# Minibinder designs against ribosomal RNA large subunit methyltransferase H

The target was ribosomal RNA large subunit methyltransferase H from Bacillota.

Target sequence: MMKVIAVGKIKENSLQKLIVEYVKRIKGYHKIEIIEVEDQRISKNSNDSLDQKIKEEEALRLTGKIKDNDYVILFDLHGQSYDSFTFSQLLEKAMVHTQGSIVFVIGGSLGLGNSILQRANARVKLSAFTFTHQHVRLLVLEQIYRAFKIMHNETYHK

Starting binder: NRYREVAELAIPRAERLLRGDPTEVEAILFRLFIALFRRYLRGEPIDAEARRSMLEVLDKEARYLARQ

Predicted structure:
């Protein structure tokens, strides 16, 4: 079983349609579901201390959806850089060795709190450019789909 | 304002990445944000939801540039 656990809802209709399309493509290879956890409301009087508290509250909601034997791949702009081929290798290895689910984690707009950083088995950076957390969900789904195409020796259409 | 400076630096970087070998989704996202940054720099109206997305990206780009 594969799970994408993400903070917040997708607000843009065009983005949601693309997400649905990539989930459909992945389901041709493997079971996958998307789980949304609630984002924390951000005050207009934000500061570093409040931001850290919000990140940790979101991190606790994320970890609450993860079982001890799950393999956790965290998408993080400070993670190790992967291309589609090296990401497919990571995913294939996780599929062979993981006794639980493979869990793909995407944080909220403020980033990732310590609890989820400490839980991660791999921290992955998939793009040299940083997009919004909502758009990263689409990018992650594309990369999962590409990983399956590579594993099945199929040409990915650009 | 600081966002304008960041947008001016972000456009050529995103354009270089778009000219590389982007995935289908990467190309969509680069085109979207390059267009939003250009509208912003020209003072053209931007839908409120698109503006929030653009500002989130600019905040993250500012952090990337600060580490260089």
């Amino acid at each position: 079983m594969m799970k994408v656990i993400a903070v917040g809802k997708i607000k843009e209709n065009s983005l949601q349609k693309l997400i649905v399309e990539y989930v459909k493509r992945i389901k041709g290879y493997h079971k996958i579901e998307i789980i949304e956890v609630e984002d924390q409301r951000i005050s207009k009087n934000s500061n570093d201390s409040l931001d850290q508290k919000i990140k940790e509250e979101e991190a606790l909601r994320l970890t609450g959806k993860i079982k001890d034997n799950d393999y956790v791949i965290l998408f993080d702009l400070h993670g190790q850089s992967y291309d589609s081929f090296t990401f497919s290798q990571l995913l294939e290895k996780a599929m062979v060795h993981t006794q639980g689910s493979i869990v793909f984690v995407i944080g909220g707009s403020l980033g990732l709190g310590n609890s989820i950083l400490q839980r991660a088995n791999a921290r992955v950076k998939l793009s040299a450019f940083t997009f919004t957390h909502q758009h990263v969900r689409l990018l992650v789904l594309e990369q999962i789909y590409r990983a399956f195409k590579i594993m099945h020796n199929e040409t990915y259409h650009k | 304002n600081r966002y304008r400076e960041v947008a001016e630096l972000a456009i050529p970087r995103a354009e270089r990445l778009l000219r590389g070998d982007p995935t289908e989704v990467e190309a969509i996202l680069f085109r979207l944000f390059i267009a939003l940054f250009r509208r912003y720099l020209r003072g053209e109206p931007i839908d409120a939801e698109a503006r929030r997305s653009m500002l989130e990206v600019l905040d993250k780009e500012a952090r990337y540039l600060a580490r260089q």

All structures and binding outcomes here are computed predictions, untested by experiment.

## Helix 2 and the target's hydrophobic face

The first design was E26R/S53M. Binder E26 had rested on target L139, while S53 grazed target T132 and H135. The pair was predicted to impair binding. R26 added a hydrogen bond to the target's L126 backbone, and M53 lay against its E12 and H135; these contacts did not explain the decline.

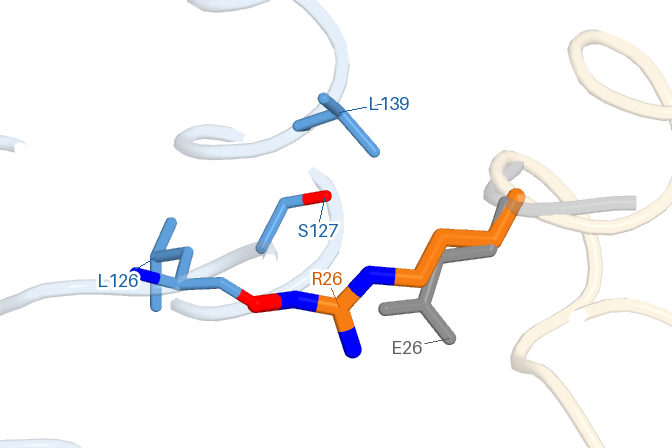
E26R beside target L126, S127 and L139, with the old side chain gray, the new one orange and the target blue. These views use one predicted model apiece and draw its polar contacts as dashes; the text goes by what most predictions agree on, which may be fewer bonds.

In L29F/L32Y/Y64R, binder L29 had packed against target F131 and H135, L32 had brushed H135, and Y64 had no stable contact. Predicted affinity was essentially unchanged, so the starting binder remained the working design. F29 additionally reached target L15, L138 and L139, suggesting room for a ring, while Y32 and R64 made little or no contact.

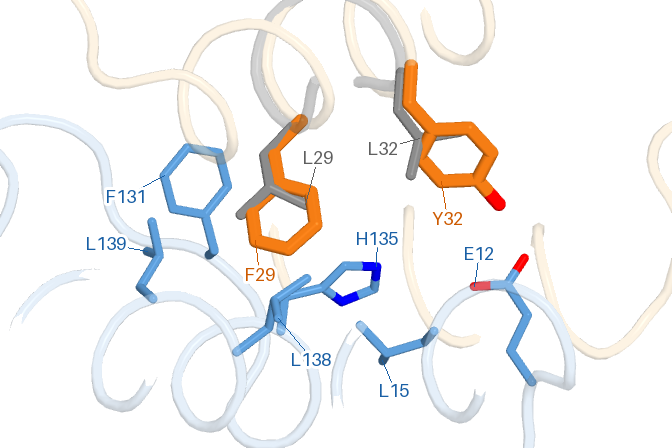
L29F/L32Y with target E12, L15, F131, H135, L138 and L139.

R13Q/F30D/R67V touched all three helices. R13 had hydrogen-bonded to the target's A128 backbone and leaned on its F129, F30 had covered target F129 and F131, and R67 had bonded to target H78. The predicted effect was strongly negative, with no reliable binding pose. Burying aspartate against aromatic rings was probably costly, though the lost arginines may also have mattered.

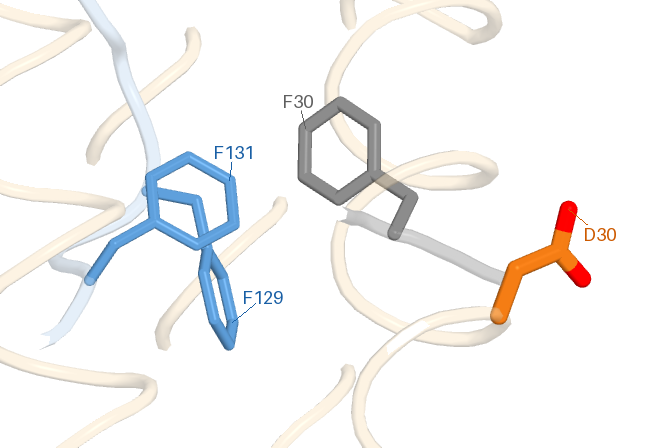
F30D, overlaid on the earlier pose, with target F129 and F131.

Next came F33W/E49D. F33 had contacted target F131 and H135, and E49 had sat by target K11 and the like-charged E12. Predicted affinity held level. W33 extended to target F129 and T132, while D49 lost contact. The larger ring apparently fitted without a net benefit.

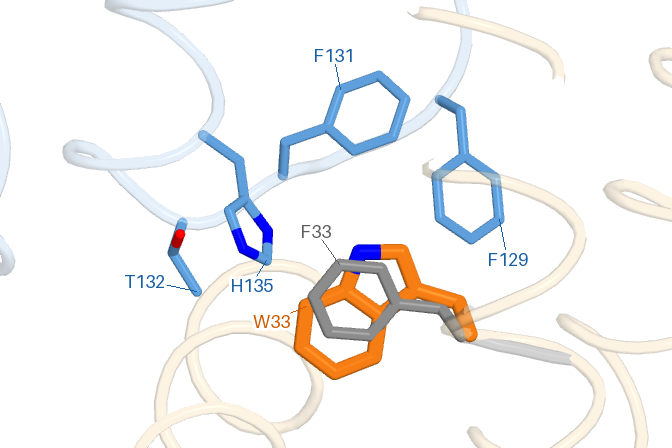
F33W among target F129, F131, T132 and H135.

R13Y/T23Y replaced the arginine on target A128 and F129, and a loop threonine that hydrogen-bonded to target E142 and touched R146. The design was predicted to impair binding severely. Y13 kept the old contacts, but Y23 left E142 to bond with target S84 and Q143. The new bonds may have been poor compensation for a compact partner to that carboxylate.

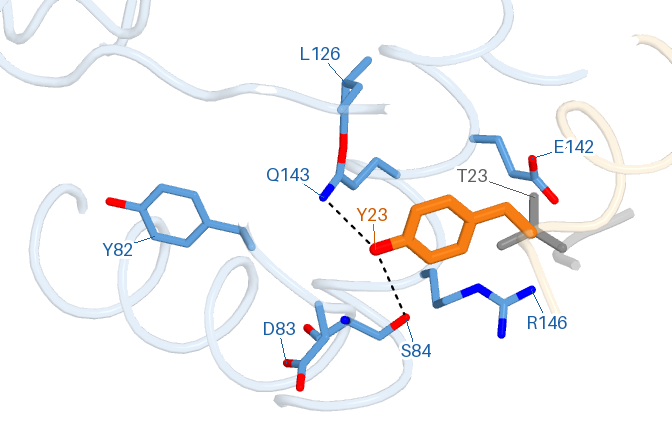
T23Y near target S84, E142, Q143 and R146.

I28M/L29F/F30L changed consecutive residues of helix 2. I28 had no lasting contact, L29 lay on target F131 and H135, and F30 on F129 and F131. Predicted affinity increased, and this became the working design. M28 reached target L18, F29 added L138, and L30 kept both aromatic partners. Binder E26 also gained a hydrogen bond to target S127. Better hydrophobic fit was the likely reason, although no swap was isolated and L29F had earlier appeared in a neutral design.

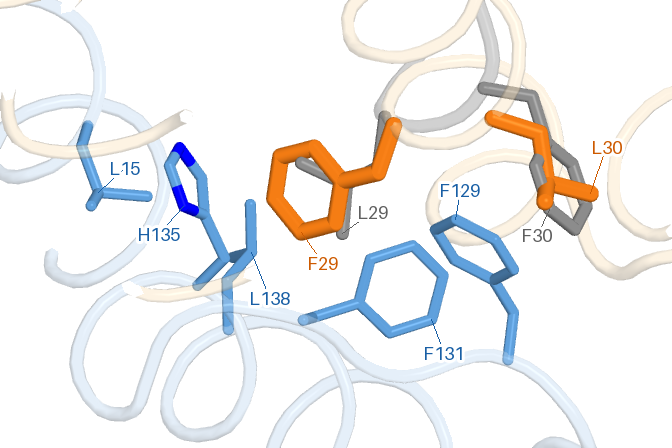
L29F/F30L against target L15, F129, F131, H135 and L138.

## Helix 1 and the loop around target F129

In R13S/L17I/F29W, R13 had bonded to the target's A128 backbone, L17 had covered target A128 and F129, and F29 had met F131, H135 and L138. The predicted effect was negative. I17 and W29 kept their partners, with W29 adding target L15, but S13 lost contact. Serine's short reach or crowding by tryptophan could have been responsible.

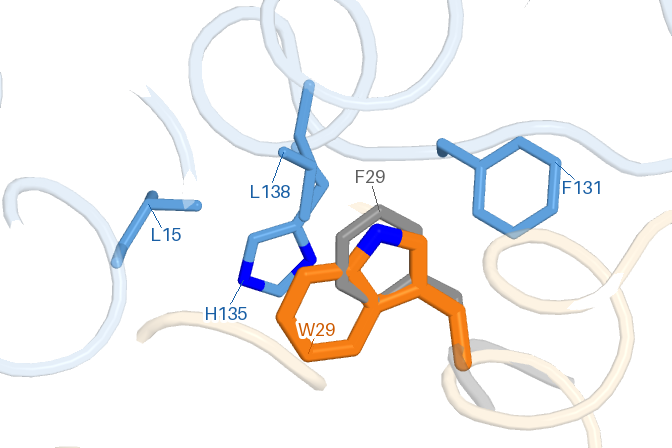
F29W with target L15, F131, H135 and L138.

A10S/L17R put polar side chains at two positions that had packed on target F129, with L17 also touching A128. Predicted affinity barely moved, and the swaps were not kept. S10 only skimmed F129, and R17 skimmed target S127 and A128. Binder K60 gained a bond to the target's F131 backbone, perhaps offsetting the lost packing.

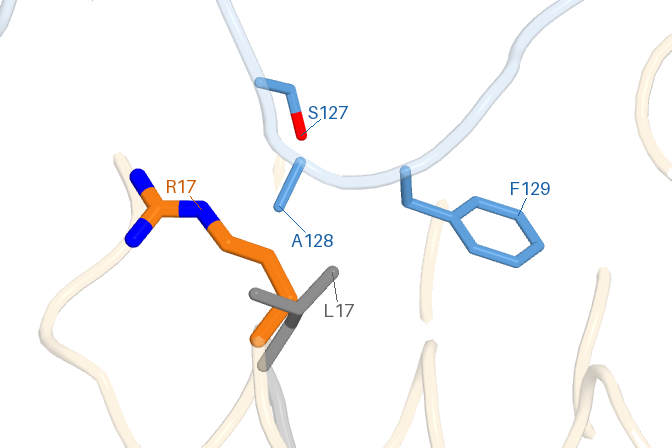
L17R beside target S127, A128 and F129.

A10S/L32Y again replaced the alanine on target F129, along with the leucine that brushed target H135. This pair was predicted to improve binding and joined the working design. S10 hardly touched F129 and Y32 had no steady partner, so their own contacts offered no explanation. The effect may have been indirect: binder K60 bonded to the target's F131 backbone, Y64 met target T130, and E24 met target K158.

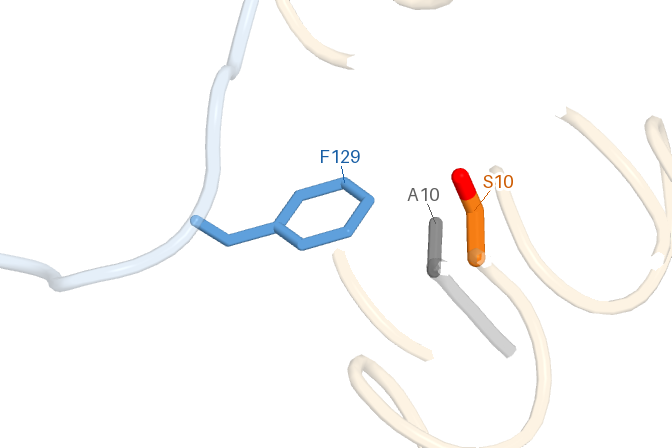
A10S next to target F129.

## Polar contacts around the hydrophobic face

E24R/V25L/E61M followed. Binder E24 and V25 had bonded to target E142 through their backbones, with V25 nestled among target Y22, L138 and L139. E61 had bonded to target T130. Predicted affinity fell sharply, and no dependable pose emerged. Leucine may have overfilled the valine's site and displaced those backbone bonds, but the other swaps could have contributed.

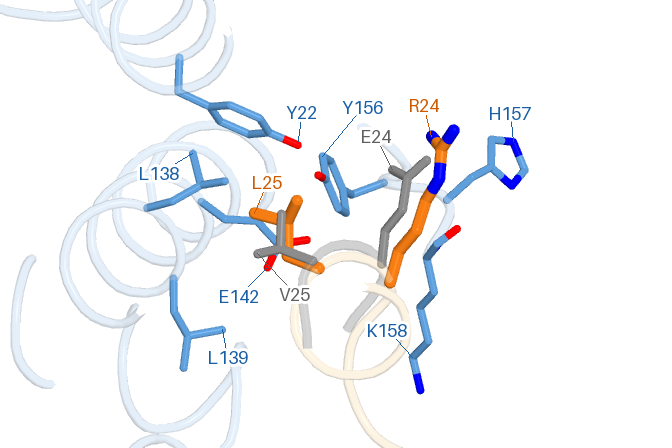
V25L/E24R, overlaid on the earlier pose, with target Y22, L138, L139, E142 and K158.

In P22L/F37R/E56L, binder P22 had no regular partner and F37 lay on target F129. E56 had touched target S109 and T132 and hydrogen-bonded to H133, including its backbone. The predicted effect was strongly negative. L22 stayed clear of the target and R37 still met F129, but L56 lost all steady contact. Leucine's inability to accept those hydrogen bonds was a plausible cause.

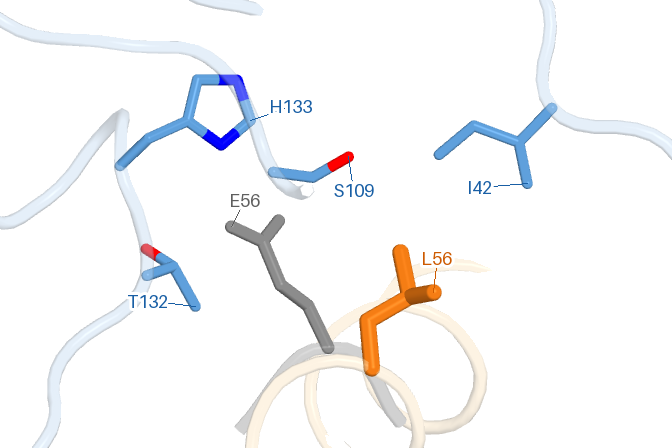
E56L near target S109, T132 and H133.

L17I/E26I altered the leucine on target A128 and F129, and the glutamate that bonded to target S127 and touched F131. A large decrease in predicted affinity followed. I17 kept its partners, whereas I26 met only target L139. Losing the S127 bond may have hurt, though L17I had also featured in an earlier decline.

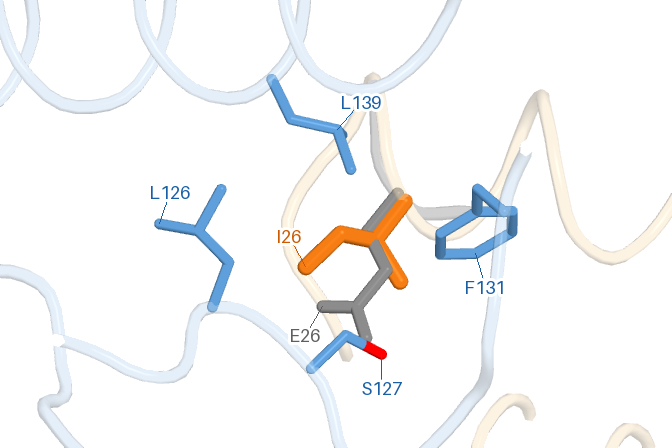
E26I with target L126, S127, F131 and L139.

## Helix 3 and the target's loops

For L17F/Y64H, the old contacts were L17 on target A128 and F129, and Y64 on target T130. The swaps were predicted to impair binding. F17 retained both partners and H64 had none, while binder R13 lost its A128 bond and F37 left F129. The larger ring at 17 may have disturbed its neighbours.

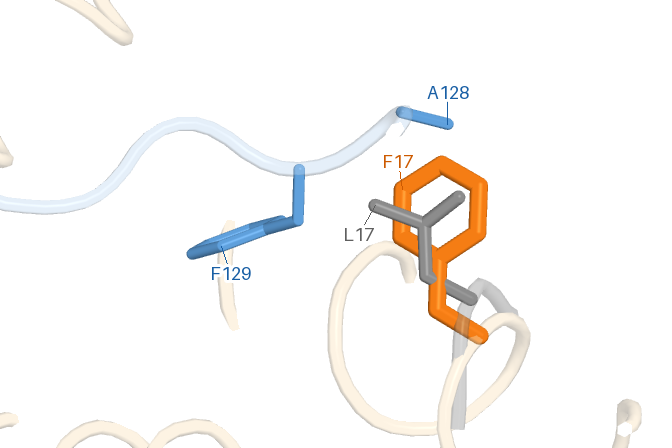
L17F against target A128 and F129.

M28L/E56K replaced the methionine on target L18 and the glutamate bonded to target H133. Predicted affinity decreased. L28 scarcely reached L18, and K56 lost the H133 bonds and approached the positively charged target K11. As with E56L, removing the carboxylate probably counted against the design.

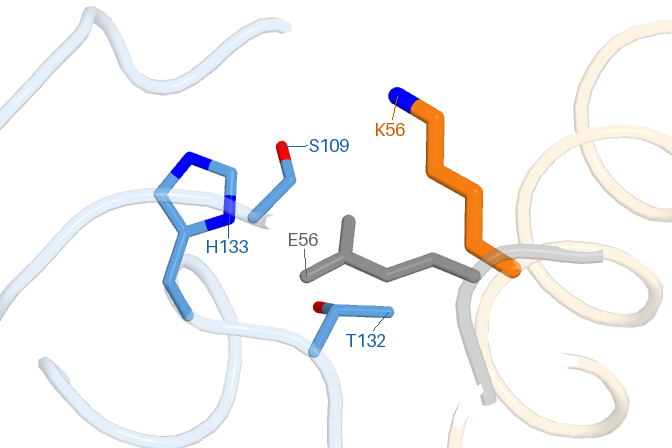
E56K beside target S109, T132 and H133.

In L30F/S53A/K60V, L30 had covered target F129 and F131, and S53 had grazed T132 and H135. K60 had lain along target S109 and T130 and bonded to the F131 backbone. The design was predicted to impair binding greatly and yielded no trustworthy pose. Since the starting binder had accommodated F30, suspicion fell mainly on valine, which lacks lysine's reach and hydrogen-bond donor.

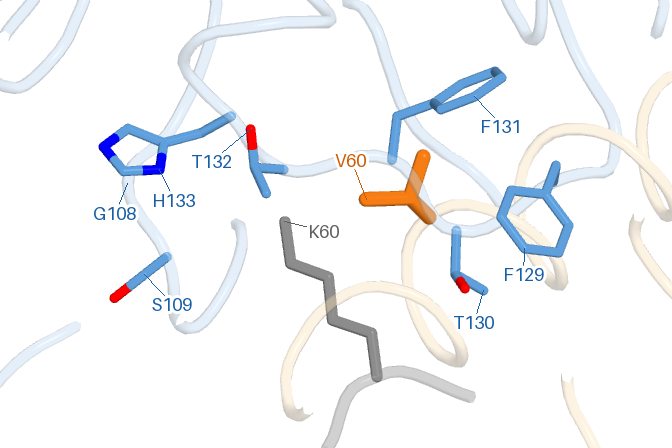
K60V, overlaid on the earlier pose, with target S109, T130 and F131.

E24K/K60R/R67M changed the glutamate near target E142 and K158, the lysine bonded to the target's F131 backbone, and the arginine bonded to target H78. The predicted effect was neutral. K24 kept its backbone bond to E142, R60 bonded to the backbone of target G108 and S109, and M67 touched H78 without a hydrogen bond. Arginine seemed a workable substitute at 60.

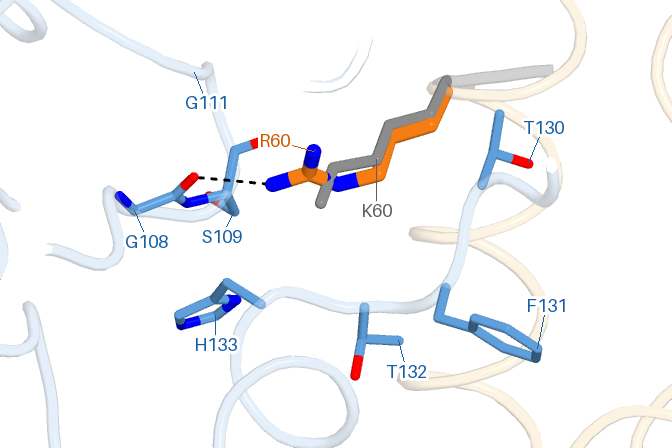
K60R with target G108, S109, T130 and F131.

## What the predictions favored

The best design carried A10S/I28M/L29F/F30L/L32Y. Its predicted affinity was far above that of the starting binder, and its interface was modelled with confidence.

Final binder: NRYREVAELSIPRAERLLRGDPTEVEAMFLRYFIALFRRYLRGEPIDAEARRSMLEVLDKEARYLARQ

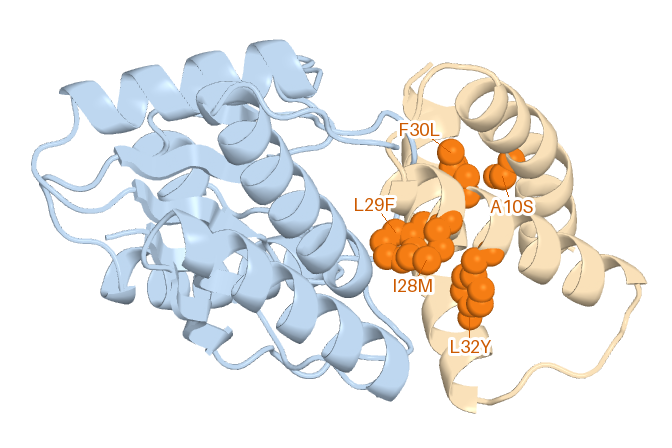
The final complex, with the target pale blue, the binder pale orange and the changed side chains as orange spheres.

The predictions favored hydrophobic coverage of the target's F129, F131, H135 and L138. Binder F29, L30 and F33 supplied its centre, supported by A14, L17, F37 and V57. At one side, M28 reached target L18 and the compact V25 fitted beside target Y22 and L139.

Around this core, they favored threonine at binder 23 and the backbone of 24 and 25 for target E142, glutamate at 26 for target S127, and glutamate at 56 for target H133. Long hydrogen-bond donors suited the target's loop backbone: arginine at 13, and lysine or arginine at 60. Binder positions 24, 49 and 67 appeared more tolerant.

Because the swaps came in groups, the cautions remain inferences. The predictions argued against a charge at binder 30, extra bulk at 23 or 25, short side chains at 13 or 60, and loss of the carboxylate at 26 or 56. Larger side chains often reached more target residues without raising predicted affinity.